# Reshaping a nanobody interface with ribonuclease 3

The target is bacterial ribonuclease 3, an enzyme that cleaves double-stranded RNA. The site addressed here is a largely helical surface where acidic side chains lie beside a patch of aromatic and aliphatic ones.

Target sequence: MSSQEGVYIQLLVQEEKNVLNAISFLKLPGCIGKDTLFVALVHKSYAYENSGENRKLISNERLEFLGDAVLELVISEFLFNNYDLTEGEMSKARAVIGSETILSKVAQNIGLNNFLFLGKGEEMQGGRKKSSILSDALEALFAAIYLCCGYEKVKEYIINNMKEYIEDAVEGNLFLDYKTKLQEITQDYAKKLPEYILLNVSGPPHSRKYKVAVKLEDKILGIGEGFSKKFAEQLAAKAACEKIIEDKKEGKERNFKNGQSKKD

Starting nanobody: QVKLEESGGGLVQAGGSLRLSCAASGSTRGGYRLGWFRQAPGKEREFVADIRWLSRTTYYADSVKGRFTIYRDNYKNTVYLQMNSLKPEDTAVYYCNAFNRYRGEEYWGQGTQVTVSS

Here is the predicted structure of the unmutated complex.
Amino acid sequence: MSSQEGVYIQLLVQEEKNVLNAISFLKLPGCIGKDTLFVALVHKSYAYENSGENRKLISNERLEFLGDAVLELVISEFLFNNYDLTEGEMSKARAVIGSETILSKVAQNIGLNNFLFLGKGEEMQGGRKKSSILSDALEALFAAIYLCCGYEKVKEYIINNMKEYIEDAVEGNLFLDYKTKLQEITQDYAKKLPEYILLNVSGPPHSRKYKVAVKLEDKILGIGEGFSKKFAEQLAAKAACEKIIEDKKEGKERNFKNGQSKKD
Amino acid sequence: QVKLEESGGGLVQAGGSLRLSCAASGSTRGGYRLGWFRQAPGKEREFVADIRWLSRTTYYADSVKGRFTIYRDNYKNTVYLQMNSLKPEDTAVYYCNAFNRYRGEEYWGQGTQVTVSS
Repeated sequence: MSSQEGVYIQLLVQEEKNVLNAISFLKLPGCIGKDTLFVALVHKSYAYENSGENRKLISNERLEFLGDAVLELVISEFLFNNYDLTEGEMSKARAVIGSETILSKVAQNIGLNNFLFLGKGEEMQGGRKKSSILSDALEALFAAIYLCCGYEKVKEYIINNMKEYIEDAVEGNLFLDYKTKLQEITQDYAKKLPEYILLNVSGPPHSRKYKVAVKLEDKILGIGEGFSKKFAEQLAAKAACEKIIEDKKEGKERNFKNGQSKKD
Repeated sequence: QVKLEESGGGLVQAGGSLRLSCAASGSTRGGYRLGWFRQAPGKEREFVADIRWLSRTTYYADSVKGRFTIYRDNYKNTVYLQMNSLKPEDTAVYYCNAFNRYRGEEYWGQGTQVTVSS
């Protein structure tokens, strides 16, 4: 039921059937409301195509907004209570856990994608697999659980379904994908792919430390070190991304100081 | 500061079963993998199994897969190793291990003897 208009919205038979199936399949708490869950599952493309004079649908956008805050609170509280981390470390872990990449993976893992209401055009374009659509829907789902069931229930749901990603983030095994970001940057300005080189492996067998460089055409762009090769590669890519960004800024400042900039 | 105390070792005939326990005390919540290594006479210490704190994801050495099960009780802060279908090759001192990858911290128990007779 939409609170914005005071208009009573009834679910179509097929919509209600899908919502009821979602409750069971997604293992949602029994306190979940069918109307609120329906809104969480409605992408704007579906709302647009299926609204008219006799029916006005609301998309999940407002629920997504609320769900982002709910997720941030749950994760912040969980890290604060359960880990010996500094504020900076907690901020980094929270950002990774709440990223579009991770939320879309969680959405797929629980099967949320199967229950989304998408417009025909969006469906044909593969919208059911789009990370942004999945991420937004998951946050909307969290908001629906929060509104219908309260904080403790949504906290339980979030933690139970995100455990591995929380642990990976805290252990430094999960990062925003800097390797992909670097590839996009180097492809854009140099039309080349970065290459990762293992420089050193040290330490005992169950606690090996890997040192990795990333280079482009024999130039080292960054170096990273960590307790797995993948982790070290991500850190090398991160360093490379940061170096490229800083070099662009210094180039712009030198151009401005050495002569009149066209922009300012 | 993490302290680990193992128990449950002993003598058992081949094909038998044993359950090892390791009680952890101190700051073992969050970030510590708990697990087991073993060392046979004259051999190097080898990985057996471990389990994550939150997700409880488990990992096993190939030599024990399907025979050994690791699990934990968060209330007791205790990790268990259920060892079934024991072979004489499983004879070793079994060590409980706690490892925090983020901080690079590692702790060991004193070990418990497991002997599997033919």

Residues are numbered sequentially along each chain, without an antibody numbering scheme. All structures and binding effects were computed from how a prediction model rated the interface, and none was measured.

In the starting model, the binder's CDR2 lay across target Phe78 and the helix carrying Glu167. CDR1 reached target Asn81 and Glu171, while CDR3 met Asp84, Leu85, Glu89 and Asn173. Each mutant was compared with the parent sequence, meaning the best design up to that point.

## S55R

The predicted effect of S55R was negative. Binder Ser55, in CDR2, had hydrogen-bonded to target Glu167 through both backbone and side chain, and the mutant could not be placed reliably. Arginine might seem a natural partner for glutamate, but it was probably too long for this close-range arrangement.

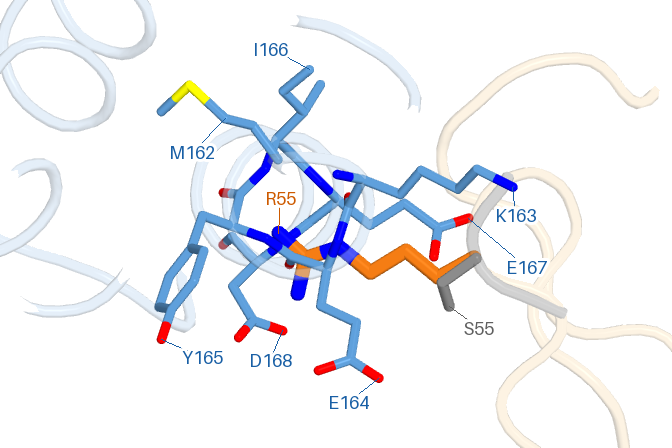
S55R laid onto the parent's pose near target Lys163, Glu164 and Glu167, with the old side chain gray, the new one orange and target residues blue. Throughout, dashed lines are the polar contacts of just the one model drawn; some don't hold up in repeat predictions, and the text doesn't count them.

## S55Y/R101W/E106A

S55Y/R101W/E106A was predicted to destabilize the complex, and its pose was uncertain. The changes replaced the binder's Ser55 and its CDR3 Arg101, hydrogen-bond partners of target Glu167 and Asn173 respectively, along with Glu106, which had no stable contact. Either bulky aromatic could have crowded the interface, but their effects cannot be separated.

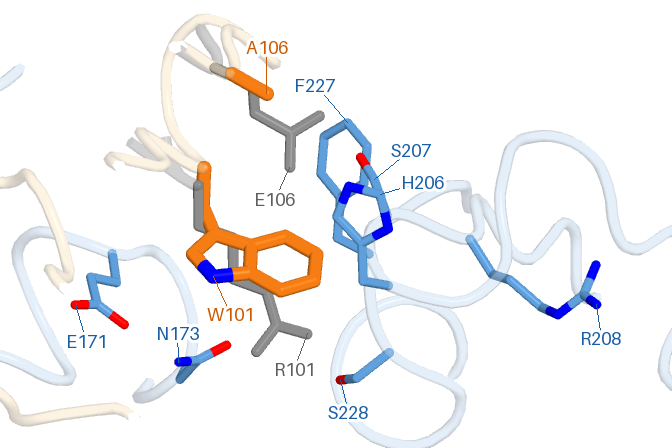
R101W and E106A laid onto the parent's pose near target Glu171, Asn173, His206 and Phe227.

## Y102R on the starting sequence

Y102R was roughly equivalent by the score and was not kept. In CDR3, Tyr102 had rested on target Leu85, Glu89 and Glu171, hydrogen-bonding to Glu89. In a shifted pose, arginine formed a salt bridge with Glu89 and bonded to the target's Val170 backbone. Binder Arg29 traded a bond to target Asn81 for one to Asp84, and binder Arg101 lost target Asn173, so gains and losses may have cancelled.

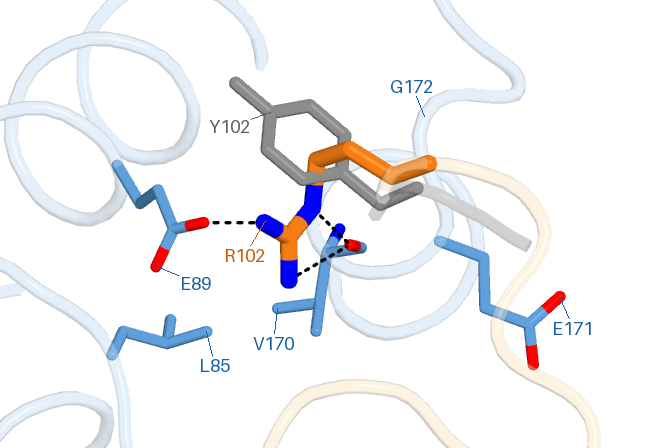
Y102R near target Leu85, Glu89 and Val170, with the old binder laid onto the new pose.

## R101V

R101V was predicted to stabilize the complex and became the parent sequence. The binder gave up its hydrogen bond from Arg101 to target Asn173, and valine instead packed against target Glu171 as the pose moved. A compact side chain perhaps let CDR3 settle more comfortably, outweighing the lost polar contact.

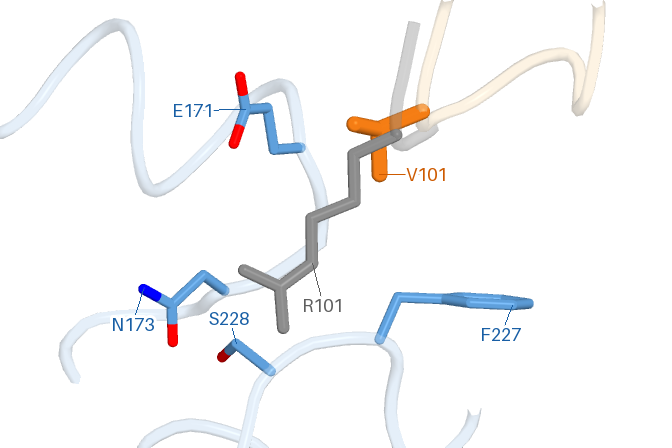
R101V near target Glu171, Asn173 and Phe227.

## W53K

The predicted effect of W53K was strongly negative. Trp53, in CDR2, had lain against target Phe78, Asn82 and Tyr83 while its backbone bonded to Glu167. With lysine, no dependable pose emerged. A flexible, charged chain is a poor substitute for a broad ring on an aromatic patch, suggesting that tryptophan anchored the loop.

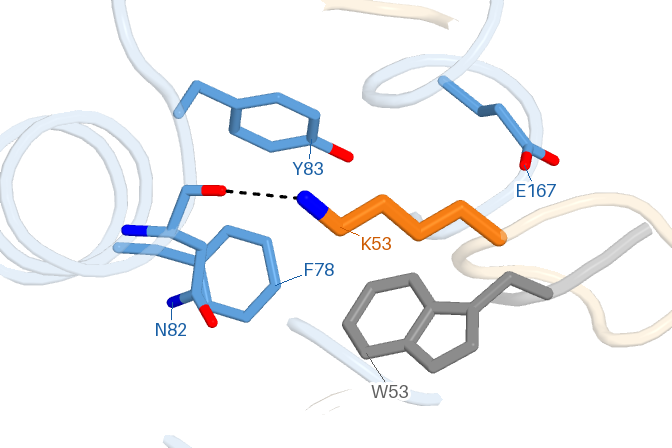
W53K near target Phe78, Asn82, Tyr83 and Glu167.

## Y102R with Val101 present

Y102R, now made alongside Val101, was superior by the score and was carried forward. In this parent, binder Tyr102 sat against target Tyr83, Leu85 and Val170, without its earlier bond to Glu89. Arginine packed along target Glu89 and Glu171 and hydrogen-bonded to the backbone of Ala169 and Val170. The pose shifted, and binder Arg29 gained contact with target Asn82.

Backbone carbonyls at a helix end are good acceptors for arginine. The change probably paid off here because Val101 had altered how the loop sat, so a neutral result can be worth revisiting once a neighbor changes.

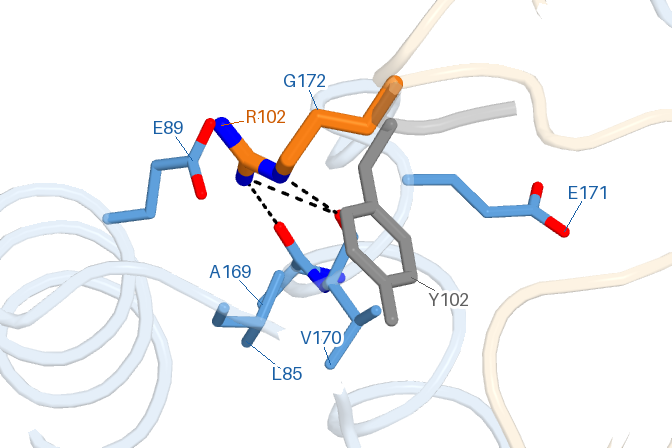
Y102R near target Glu89, Ala169, Val170 and Glu171, with the old binder laid onto the new pose.

## D50I/S55T

D50I/S55T had a positive predicted effect, and both CDR2 changes were retained. Binder position 50 made no consistent target contact before or after. Thr55 preserved serine's hydrogen bonds to target Glu167 and, in an adjusted pose, added packing against Lys163, Glu164 and Glu167. Keeping the hydroxyl while adding a methyl group is a plausible benefit, although Ile50 may have contributed indirectly.

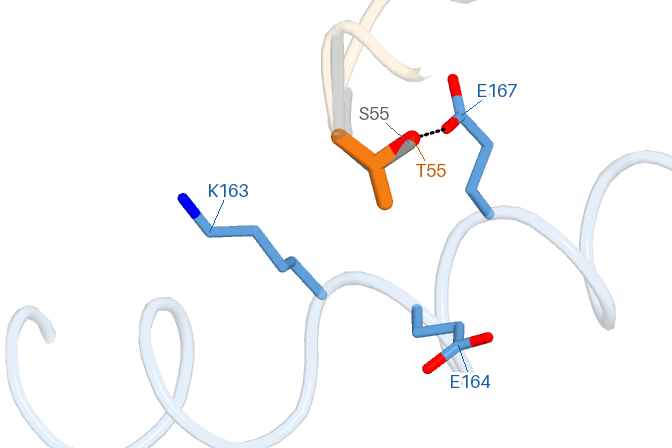
S55T near target Lys163, Glu164 and Glu167, with the old binder laid onto the new pose.

## G31N

G31N was predicted to stabilize the complex and joined the parent sequence. Gly31, in CDR1, had only grazed target Tyr83. Asparagine packed against Tyr83 and Asp84 and hydrogen-bonded to the Asp84 backbone, apparently filling unused space with a polar group of suitable reach.

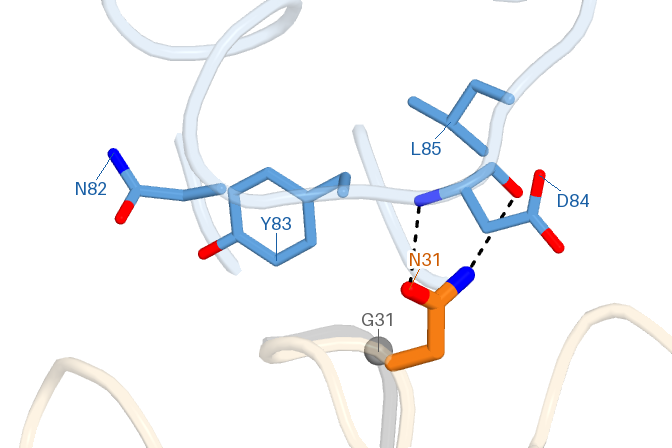
G31N near target Tyr83 and Asp84.

## N97H

N97H made essentially no predicted difference and was set aside. At this CDR3 position, asparagine and histidine alike merely brushed target His206, so there seemed to be little interaction to gain or lose.

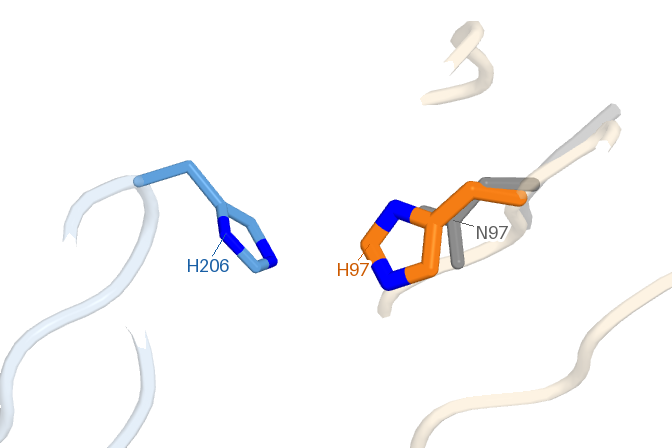
N97H near target His206.

## R103S

R103S was markedly inferior by the score. CDR3's Arg103 had by now formed a salt bridge with target Glu89, whereas serine found no lasting partner. Binder Arg102 gained packing on target Leu85 but lost its bond to Ala169, and binder Asn31 and Val101 lost packing on target Tyr83 and Phe227, respectively. Serine was probably too short to reach Glu89, loosening the surrounding interface.

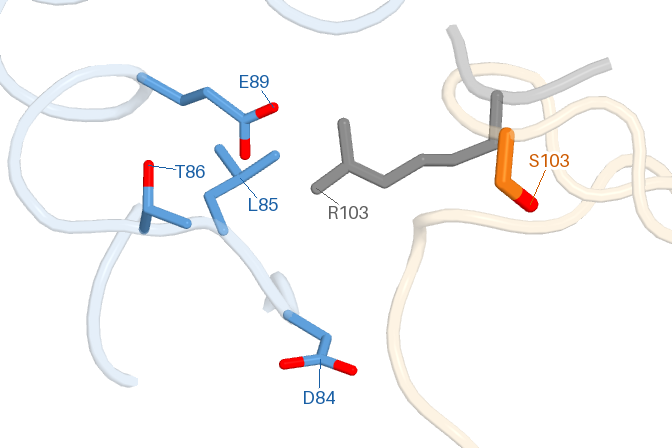
R103S near target Asp84, Leu85 and Glu89.

## R102H

For R102H, the predicted effect was negative. Histidine still touched target Glu171 but lost arginine's packing on Glu89 and its bonds to the Ala169 and Val170 backbone. The shorter, mostly uncharged ring likely could not span those partners.

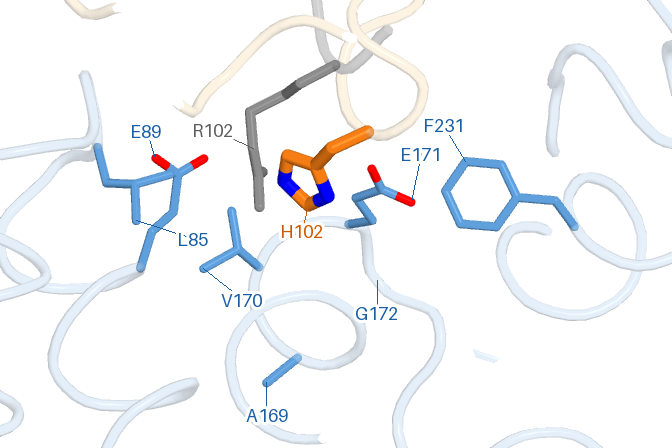
R102H near target Glu89, Ala169, Val170 and Glu171.

## R29P/N31L/T55R

R29P/N31L/T55R was predicted to destabilize the complex severely, and the model found no convincing pose. In the parent, binder Arg29 and Asn31 had bonded to the backbone of target Asn81 and Asp84, and Thr55 to target Glu167. Proline and leucine side chains cannot make hydrogen bonds, and arginine at position 55 had already fared poorly alone. Any of these changes could have contributed.

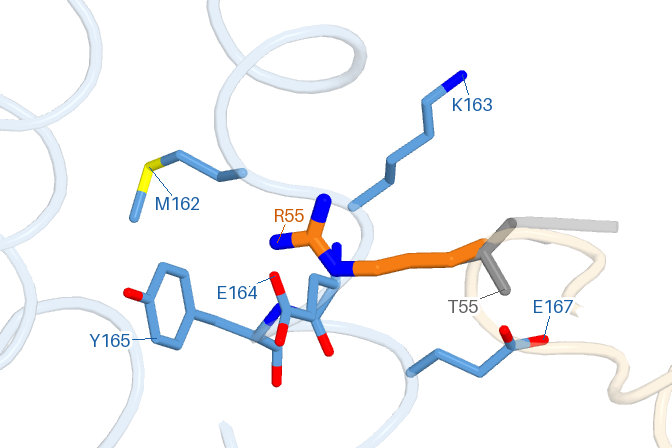
T55R laid onto the parent's pose near target Lys163, Glu164 and Glu167.

## R29T/R52D/R103H

By the score, R29T/R52D/R103H was far inferior, with no trustworthy pose. It removed an arginine from each CDR, including Arg103, the partner of target Glu89. Binder Arg52 had formed salt bridges with target Glu167, Asp168 and Glu171, so aspartate there would be expected to meet repulsion. That is a likely cause, though it was not isolated.

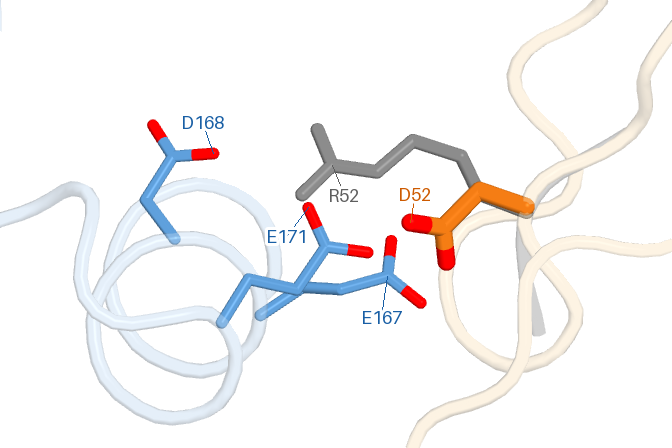
R52D laid onto the parent's pose near target Glu167, Asp168 and Glu171.

## N97T/R103Y

The predicted effect of N97T/R103Y was about neutral, so the parent sequence stood. Binder Thr97 remained at the fringe of target His206. Tyr103 replaced the salt bridge to target Glu89 with a hydrogen bond, and binder Glu106 gained a bond to target Ser207. Set beside R103S, this suggests that reaching Glu89 mattered more than carrying a positive charge.

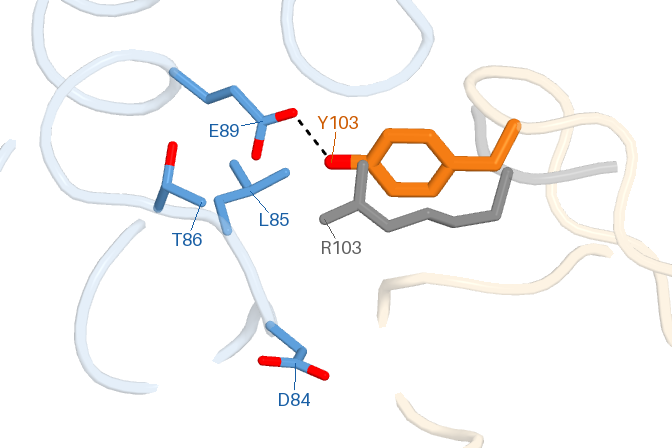
R103Y near target Asp84, Leu85 and Glu89.

## G30Y

G30Y was inferior by the score. The backbone of Gly30, in CDR1, had hydrogen-bonded to that of target Asn82, while tyrosine held no regular contact. Glycine may have allowed a close approach or a loop shape that a large side chain could not.

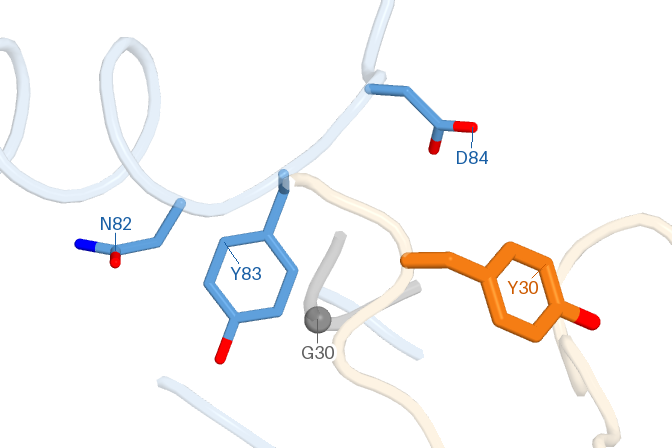
G30Y near target Asn82, Tyr83 and Asp84.

## R52K

R52K was predicted to destabilize the complex despite conserving charge. In CDR2, lysine kept the packing on target Glu167 and the salt bridge to Glu171 but lost the bridges to Glu167 and Asp168. Binder Arg102 also lost packing on target Glu89. Arginine's broad guanidinium group can engage several carboxylates at once, which probably explains its advantage.

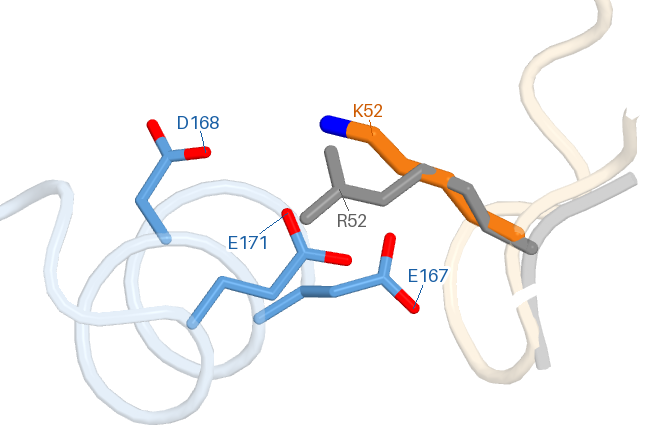
R52K near target Glu167, Asp168 and Glu171.

## R56K/F99Y/E106Q

The predicted effect of R56K/F99Y/E106Q was positive, and all three changes were kept. Position 56, in CDR2, had no persistent target contact either way. In CDR3, Phe99 had packed on target Ser207, whereas Tyr99 only skimmed Phe227, and Gln106 barely reached target His206, to which glutamate had hydrogen-bonded. Binder Arg102 gained packing on target Leu85. These contacts do not readily explain the improvement, and no single change can be credited.

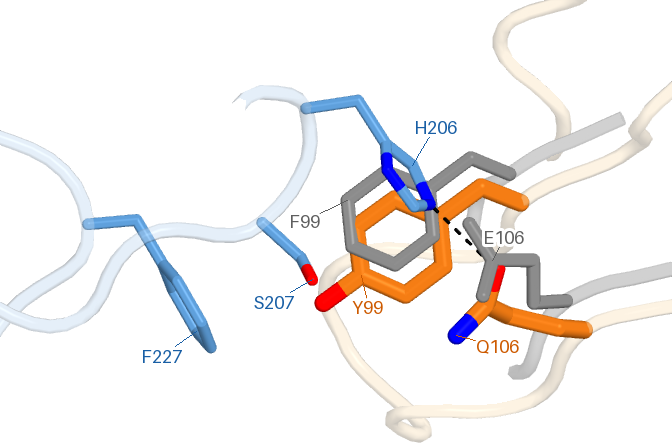
F99Y and E106Q near target His206, Ser207 and Phe227.

## The resulting design

The best design combined G31N, D50I, S55T, R56K, F99Y, R101V, Y102R and E106Q. It was far superior to the starting nanobody by the score, and its interface was predicted with confidence.

Final sequence: QVKLEESGGGLVQAGGSLRLSCAASGSTRGNYRLGWFRQAPGKEREFVAIIRWLTKTTYYADSVKGRFTIYRDNYKNTVYLQMNSLKPEDTAVYYCNAYNVRRGEQYWGQGTQVTVSS

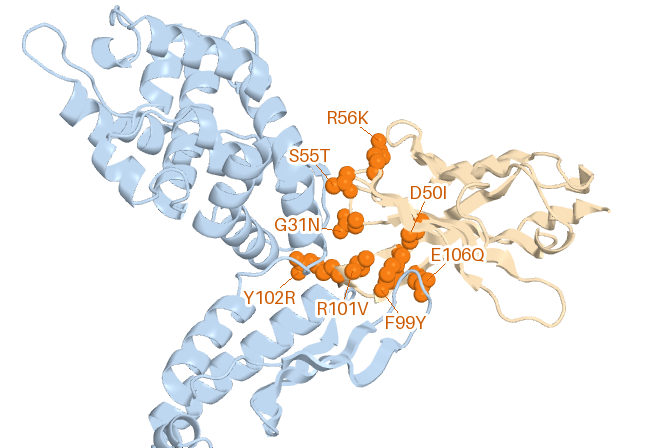
The whole final complex, with the target pale blue, the binder pale orange and side chains that differ from the start as orange spheres.

## What this target wants from a binder

The predictions favor a CDR2 that serves both the acidic helix and the aromatic patch. Binder Arg52 bridges target Glu167, Asp168 and Glu171, with Arg33 also pairing with Glu171. Binder Trp53 and Leu54 cover target Phe78 and its neighbors, while position 55 suits a small hydroxyl side chain, serine or threonine, beside target Glu167.

In CDR1, the models favor hydrogen bonds to the target backbone between Phe80 and Asp84, supplied by Arg29, Gly30 and Asn31. In CDR3, they prefer compact Val101 with Arg102, which reaches the backbone of target Ala169 and Val170. Position 103 appears to need a long side chain able to bond to target Glu89, such as arginine or possibly tyrosine. Position 97 seems tolerant.

The predictions argue against bulk at binder positions 30 and 55, losing the ring at 53, and shortening the arginines at 52, 102 or 103 so that they miss their partners. Even on this acidic surface, positive charge was favored only where its shape and reach fitted.